The target was dTDP-4-dehydrorhamnose 3,5-epimerase from Burkholderiales.

Target sequence: MESPVAGLEIWKQRGELKYELSLPVETPSNNVIKGLHFHAYKDLRRQWRMMVKAALKGQKPEAPVERSFLVVTRECAGGGLDWDNAYGGMKPMLDCLVAPSDKNPDGLGLILDDNPKAMPFPPFVRQLPAKRGAGRTLVQIYELTT

Starting minibinder: MKEMSDLEYLLEKILKDAEEGGSRWIISKRTKVISVMTDKRSKEIGKKLLELIVSPNFDKKEVAEKVKEYIEEERQ

Modelled complex:
Amino acid sequence: MESPVAGLEIWKQRGELKYELSLPVETPSNNVIKGLHFHAYKDLRRQWRMMVKAALKGQKPEAPVERSFLVVTRECAGGGLDWDNAYGGMKPMLDCLVAPSDKNPDGLGLILDDNPKAMPFPPFVRQLPAKRGAGRTLVQIYELTT
Amino acid sequence: MKEMSDLEYLLEKILKDAEEGGSRWIISKRTKVISVMTDKRSKEIGKKLLELIVSPNFDKKEVAEKVKEYIEEERQ
Repeated sequence: MESPVAGLEIWKQRGELKYELSLPVETPSNNVIKGLHFHAYKDLRRQWRMMVKAALKGQKPEAPVERSFLVVTRECAGGGLDWDNAYGGMKPMLDCLVAPSDKNPDGLGLILDDNPKAMPFPPFVRQLPAKRGAGRTLVQIYELTT
Repeated sequence: MKEMSDLEYLLEKILKDAEEGGSRWIISKRTKVISVMTDKRSKEIGKKLLELIVSPNFDKKEVAEKVKEYIEEERQ
């Protein structure tokens, strides 16, 4: 048995793992995101872009994954975020994973988009404990075969 | 406008945080971004700054002074 989570095991059977990104900070709460001015949001997104680019270790995506499923493991201090805040807080990071566009030039093109056509299922998100200051985000990107 | 390197951009942000009352935690997060960059120079700078930030003798003024030195070096 390769996974302790049965639902996660089903997604491994329906897709091929294309990317595994280890990022050195946890994604923020949506409460942080929704309060940011435009320039502060772009600053945050640029920092996520730097971390994603570093996690790729020089690999350049050739074509975005057209139909993707994401597994996001958020390691954080405390009891974790409410799920709506955890999901909403991923947006600056997700912006860095999608194909670049005029409205989002920071996309690195690992996946096509984050809409329901390109991501037919919401990300599988889990939150694990970490010591204060030691938060991390693991992102696993599967290409769906069906 | 000037094309500031990612390293110089992050250093400027850390300097602003250190001089304008940013928390040790915020400064640490930005420094972690430097420490994972792929080039040797950035990794070394990130490591050195993290050592100052995690020290029990943490001092924002010392961090600001060191960051200013690195920014000047990048501009040469």

All structures and binding effects here were computed, not measured.

Predicted affinity following Y9D+R30Y turned out lower than the starting design's. On the binder's first helix, Y9 had hydrogen-bonded to target D43 and rested against R46 and M50, while R30 on its second helix had formed a salt bridge with the same D43. The mutant could not be placed reliably. An aspartate near D43 may have been repelled, but either mutation could have caused the drop.

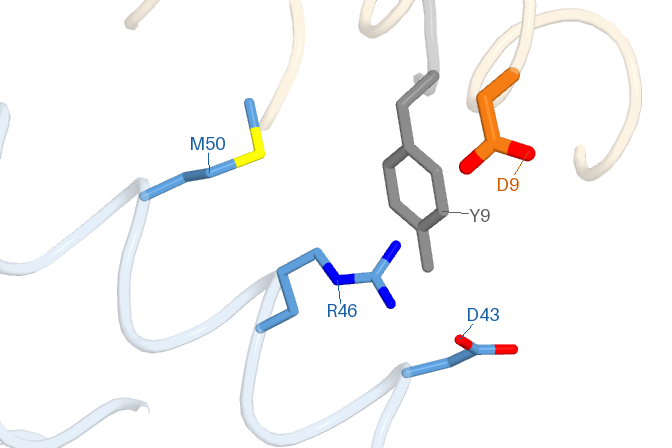
Y9D beside target D43, R46 and M50, with the old side chain gray, the new one orange and target residues blue. Dashes in these pictures mark polar contacts in a single prediction; a bond that most other predictions lack is treated as absent in the text.

With D6N+R30E included, the binder was expected to fall far short of the incumbent, still the starting design. Binder D6, on the first helix, had paired with target R46 and touched M50. No dependable pose emerged. Asparagine removed the charge facing R46 and glutamate put an acid near target D43, so both plausibly spoiled the charge match.

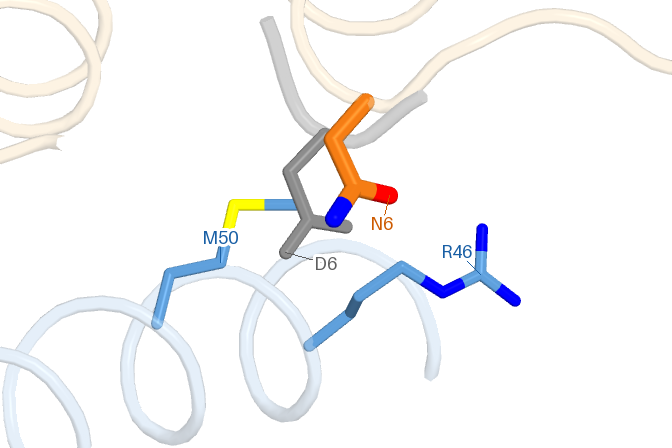
D6N with target R46 and M50.

With W25K+K29S, the binder appeared in the model to grip the target far more tightly. On its second helix, W25 had only grazed target E26, while K29 had bridged to E26 and leaned on target V25. Afterwards K25 supplied the salt bridge, and the small S29 kept the V25 contact. Position 25 may have offered lysine a better approach to E26, though neither mutation was tested alone. This mutant became the incumbent.

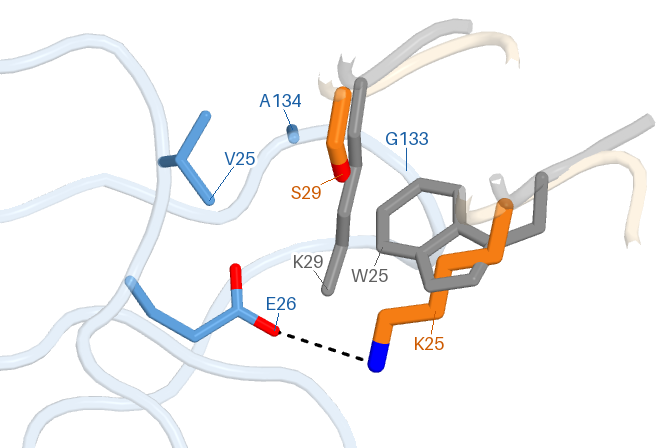
W25K+K29S with target V25, E26, G133 and A134.

Swapping in V36L+G46A gave a much weaker predicted binder. Its second-helix V36 had nestled against target P24 and A54, whereas its third-helix G46 had made no lasting contact. Leucine might have crowded the interface, or alanine might have disturbed the binder's own packing, but there was no trustworthy complex to check.

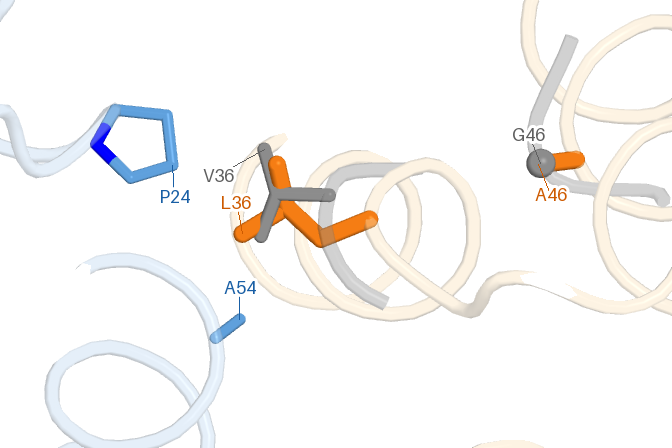
V36L+G46A with target P24 and A54.

Following Y9R+K32E, the target was predicted to be bound far worse than by the incumbent. Binder K32, on the second helix, had lain against target P24 and V25 and hydrogen-bonded to the backbone of G133. The mutant's placement was uncertain. Glutamate could not replace lysine as a hydrogen-bond donor, and arginine at binder position 9 would have brought positive charge near target R46.

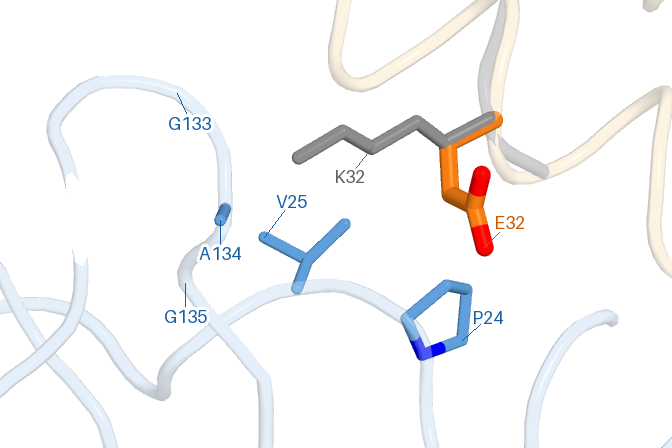
K32E laid onto the earlier design's pose, with target P24, V25, G133, A134 and G135.

Computed affinity after Y9R+V33N came out far lower. Binder V33, also on the second helix, had sat against target M50 and M51, a greasy surface poorly suited to asparagine's polar amide. No clear binding mode remained, and because Y9 was lost too, the blame could not be divided.

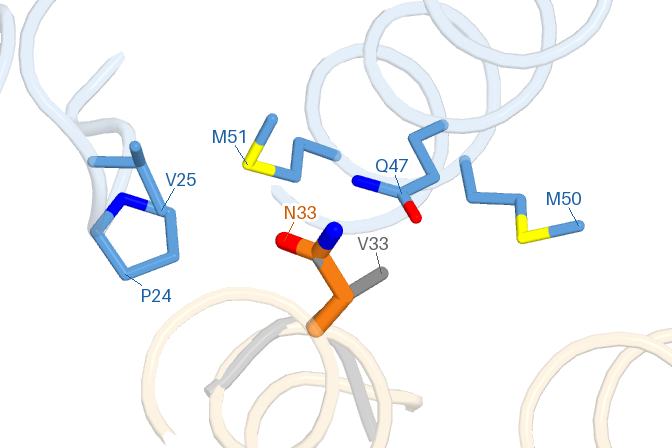
V33N overlaid on the earlier design's pose, with target P24, V25, Q47, M50 and M51.

Carrying Y9L+K25Q, the binder was predicted to underperform the incumbent badly. Leucine kept position 9 hydrophobic but lacked tyrosine's hydroxyl for target D43, and glutamine lacked the charge to pair with target E26. Either loss might explain why the model found no convincing arrangement.

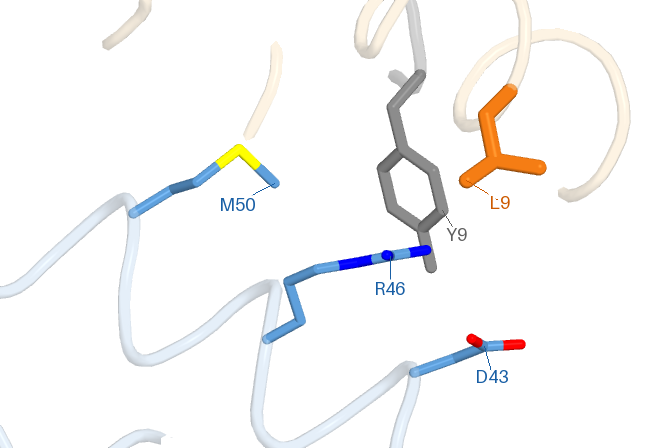
Y9L with target D43, R46 and M50.

With M4F, the modelled binder appeared to hold the target less tightly. M4, in the loop before the binder's first helix, had just brushed target R46, and phenylalanine made no consistent contact. So marginal a difference did not really explain the decline.

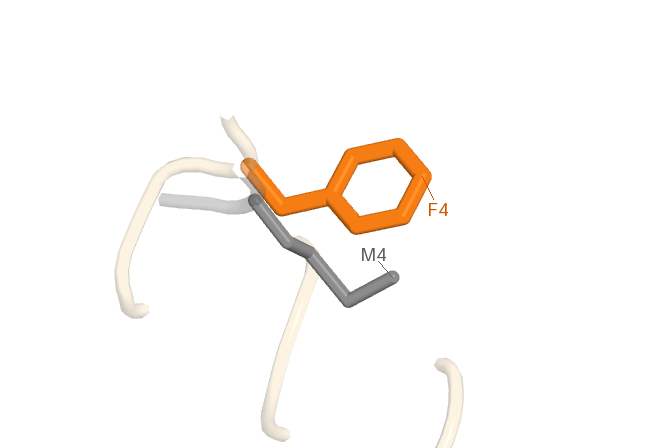
M4F, with no target residue near enough to draw.

Putting in K25I left a far weaker binder by prediction. Isoleucine could not maintain the salt bridge to target E26, and the complex became uncertain. The starting design had managed with tryptophan here, but it still had K29 to pair with E26. The likely lesson was that this acid needed a positive partner from one position or the other.

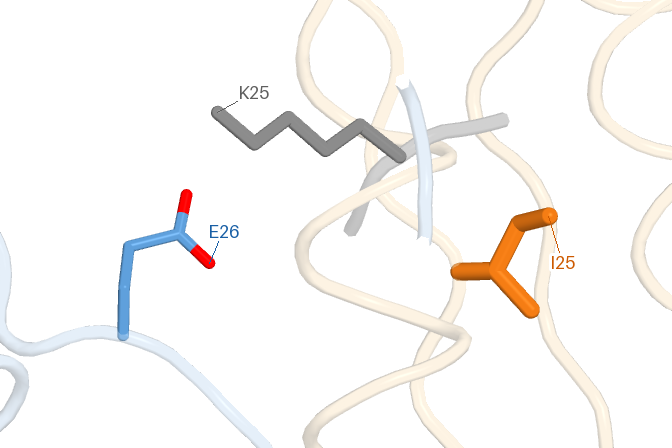
K25I superimposed on the earlier design's pose, with target E26.

After D6Q, the target was expected to be held far less well than by the incumbent. No reliable pose was found. Glutamine was longer than aspartate and neutral, so this single mutation suggested that polarity alone could not replace the salt bridge to target R46.

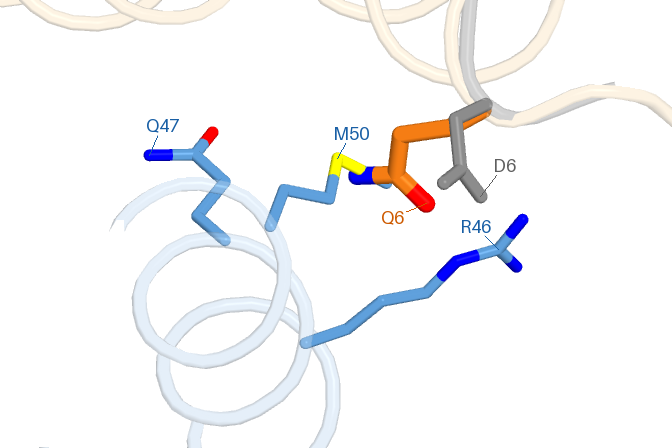
D6Q laid onto the earlier design's pose, with target R46, Q47 and M50.

Predicted affinity following I26Q turned out higher. Neither residue at this second-helix position touched the target consistently, and the salt bridge from binder K13 to target D43 disappeared, so the contacts did not account for the gain. The mutation was carried forward in the new incumbent.

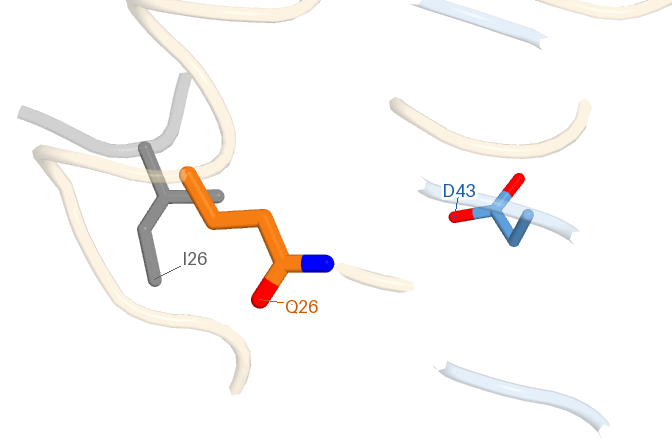
I26Q with target D43.

Once R30K+M37L was included, the binder was predicted to outbind the incumbent. R30 had bridged to target D43 and both hydrogen-bonded to and pressed against Q47, while K30 kept only the packing on Q47. Binder loop position 37 made no regular contact before or after. Elsewhere, first-helix K13 regained its bridge to D43, and binder K32 exchanged packing against target P24 for hydrogen bonds to the backbone of P24 and G135. Those indirect changes may have outweighed the losses, though neither mutation could be credited alone. Both were kept.

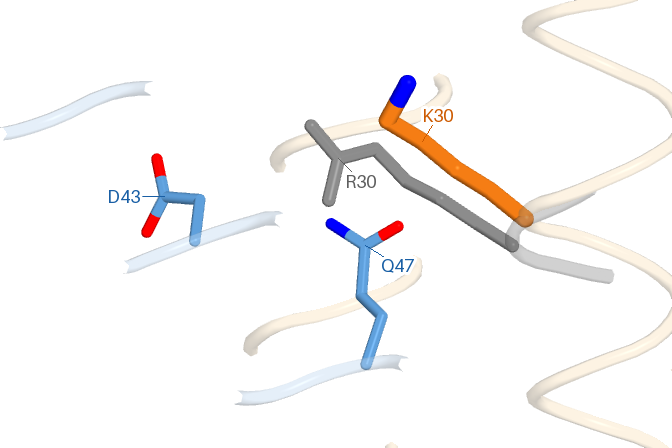
R30K with target D43 and Q47.

With D6G+K32Q, the binder appeared far less tightly bound in the calculation. Glycine removed the side chain that had met target R46 and M50, and may have loosened the first helix. Glutamine, shorter than lysine and uncharged, probably suited the target backbone at P24, G133 and G135 less well. The mutant's own contacts could not be established.

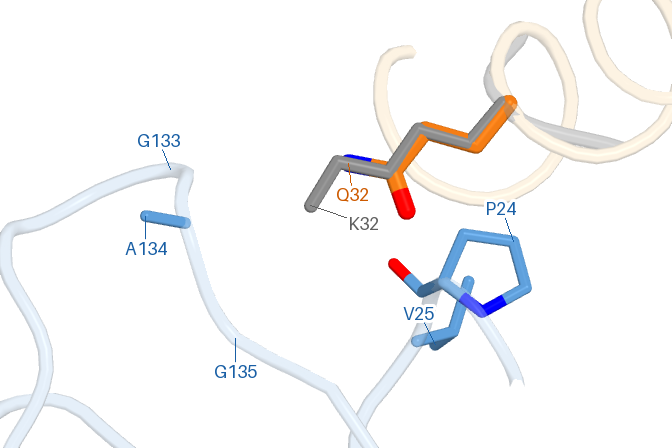
K32Q overlaid on the earlier design's pose, with target P24, V25, G133, A134 and G135.

Swapping in L10Q made the binder much weaker, as predicted against the incumbent. On its first helix, L10 had packed against target Q47 and M50. Glutamine kept both contacts and added a hydrogen bond to Q47, while binder K13 gained packing on target D43 and binder S29 lost touch with target V25. Presumably the new bond did not repay the cost of taking an amide out of water and setting it against methionine.

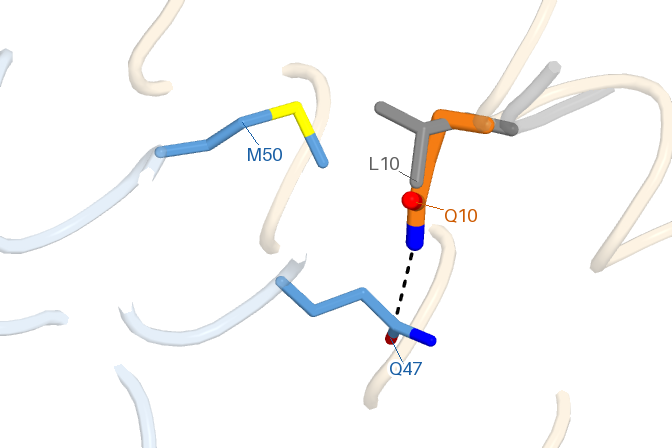
L10Q with target Q47 and M50.

Following Y9P, modelled binding was far worse than the incumbent's. Proline removed both the hydrogen bond to target D43 and the ring that had lain across D43, R46 and M50, and no credible pose remained. It could also have distorted the first helix, so this was not a clean test of those contacts.

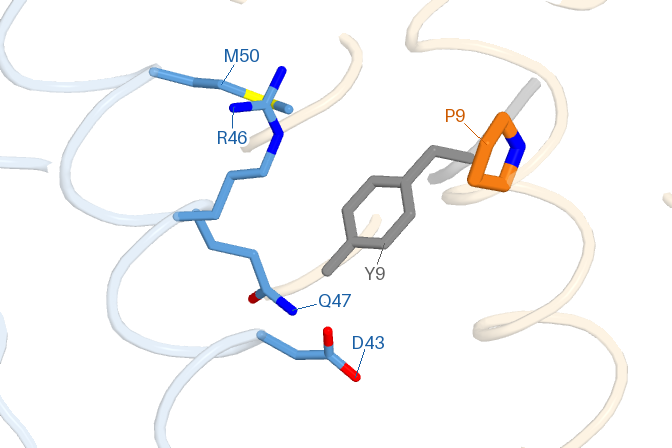
Y9P with target D43, R46, Q47 and M50.

Computed affinity after Y9Q+V36P turned out far lower. In the incumbent, V36 had fitted against target P24, M51 and A54. The mutant had no well-defined placement. Proline may have disrupted the end of the second helix, while glutamine offered hydrogen bonding without tyrosine's broad aromatic face.

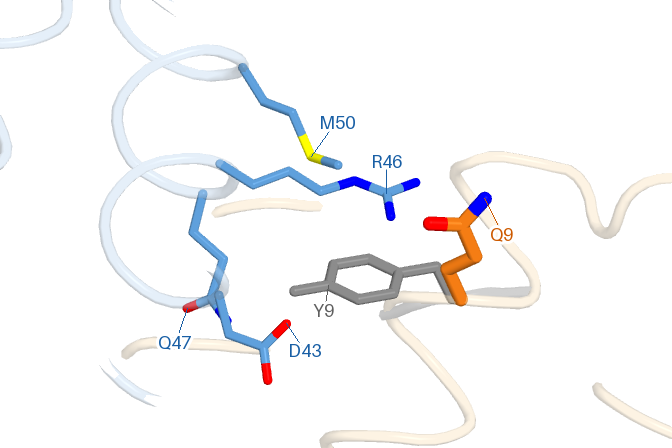
Y9Q superimposed on the earlier design's pose, with target D43, R46, Q47 and M50.

The best design overall carried W25K+I26Q+K29S+R30K+M37L. It was predicted to bind far better than the start, with a confidently modelled interface.

Final sequence: MKEMSDLEYLLEKILKDAEEGGSRKQISSKTKVISVLTDKRSKEIGKKLLELIVSPNFDKKEVAEKVKEYIEEERQ

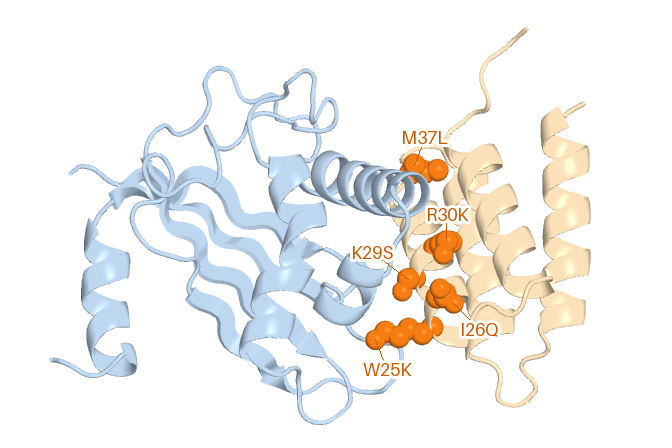
The final complex, with the target pale blue, the binder pale orange and side chains differing from the start as orange spheres.

The predictions favored a hydrophobic center with well-matched polar groups around it. Binder L10, V33 and V36 supplied aliphatic side chains for the target surface formed by Q47, M50, M51, A54 and P24. Beside them, the binder did best with aspartate at 6 for target R46, tyrosine at 9 for packing and a hydrogen bond to target D43, and lysine at 13 for that same acid. Facing the target's loops, the favored residues were lysine at 25 for E26, a small serine at 29 against V25, and lysine at 32 for the backbone of P24, G133 and G135. Binder K30, resting on target Q47, was favored together with L37, and Q26 helped for no evident reason.

The predictions argued against neutralizing binder D6 or K25, making L10 polar, or placing proline at 9 or phenylalanine at 4. Replacing K32, V33 or V36, or putting tyrosine or glutamate at 30, also looked risky, although that evidence came only from double mutants.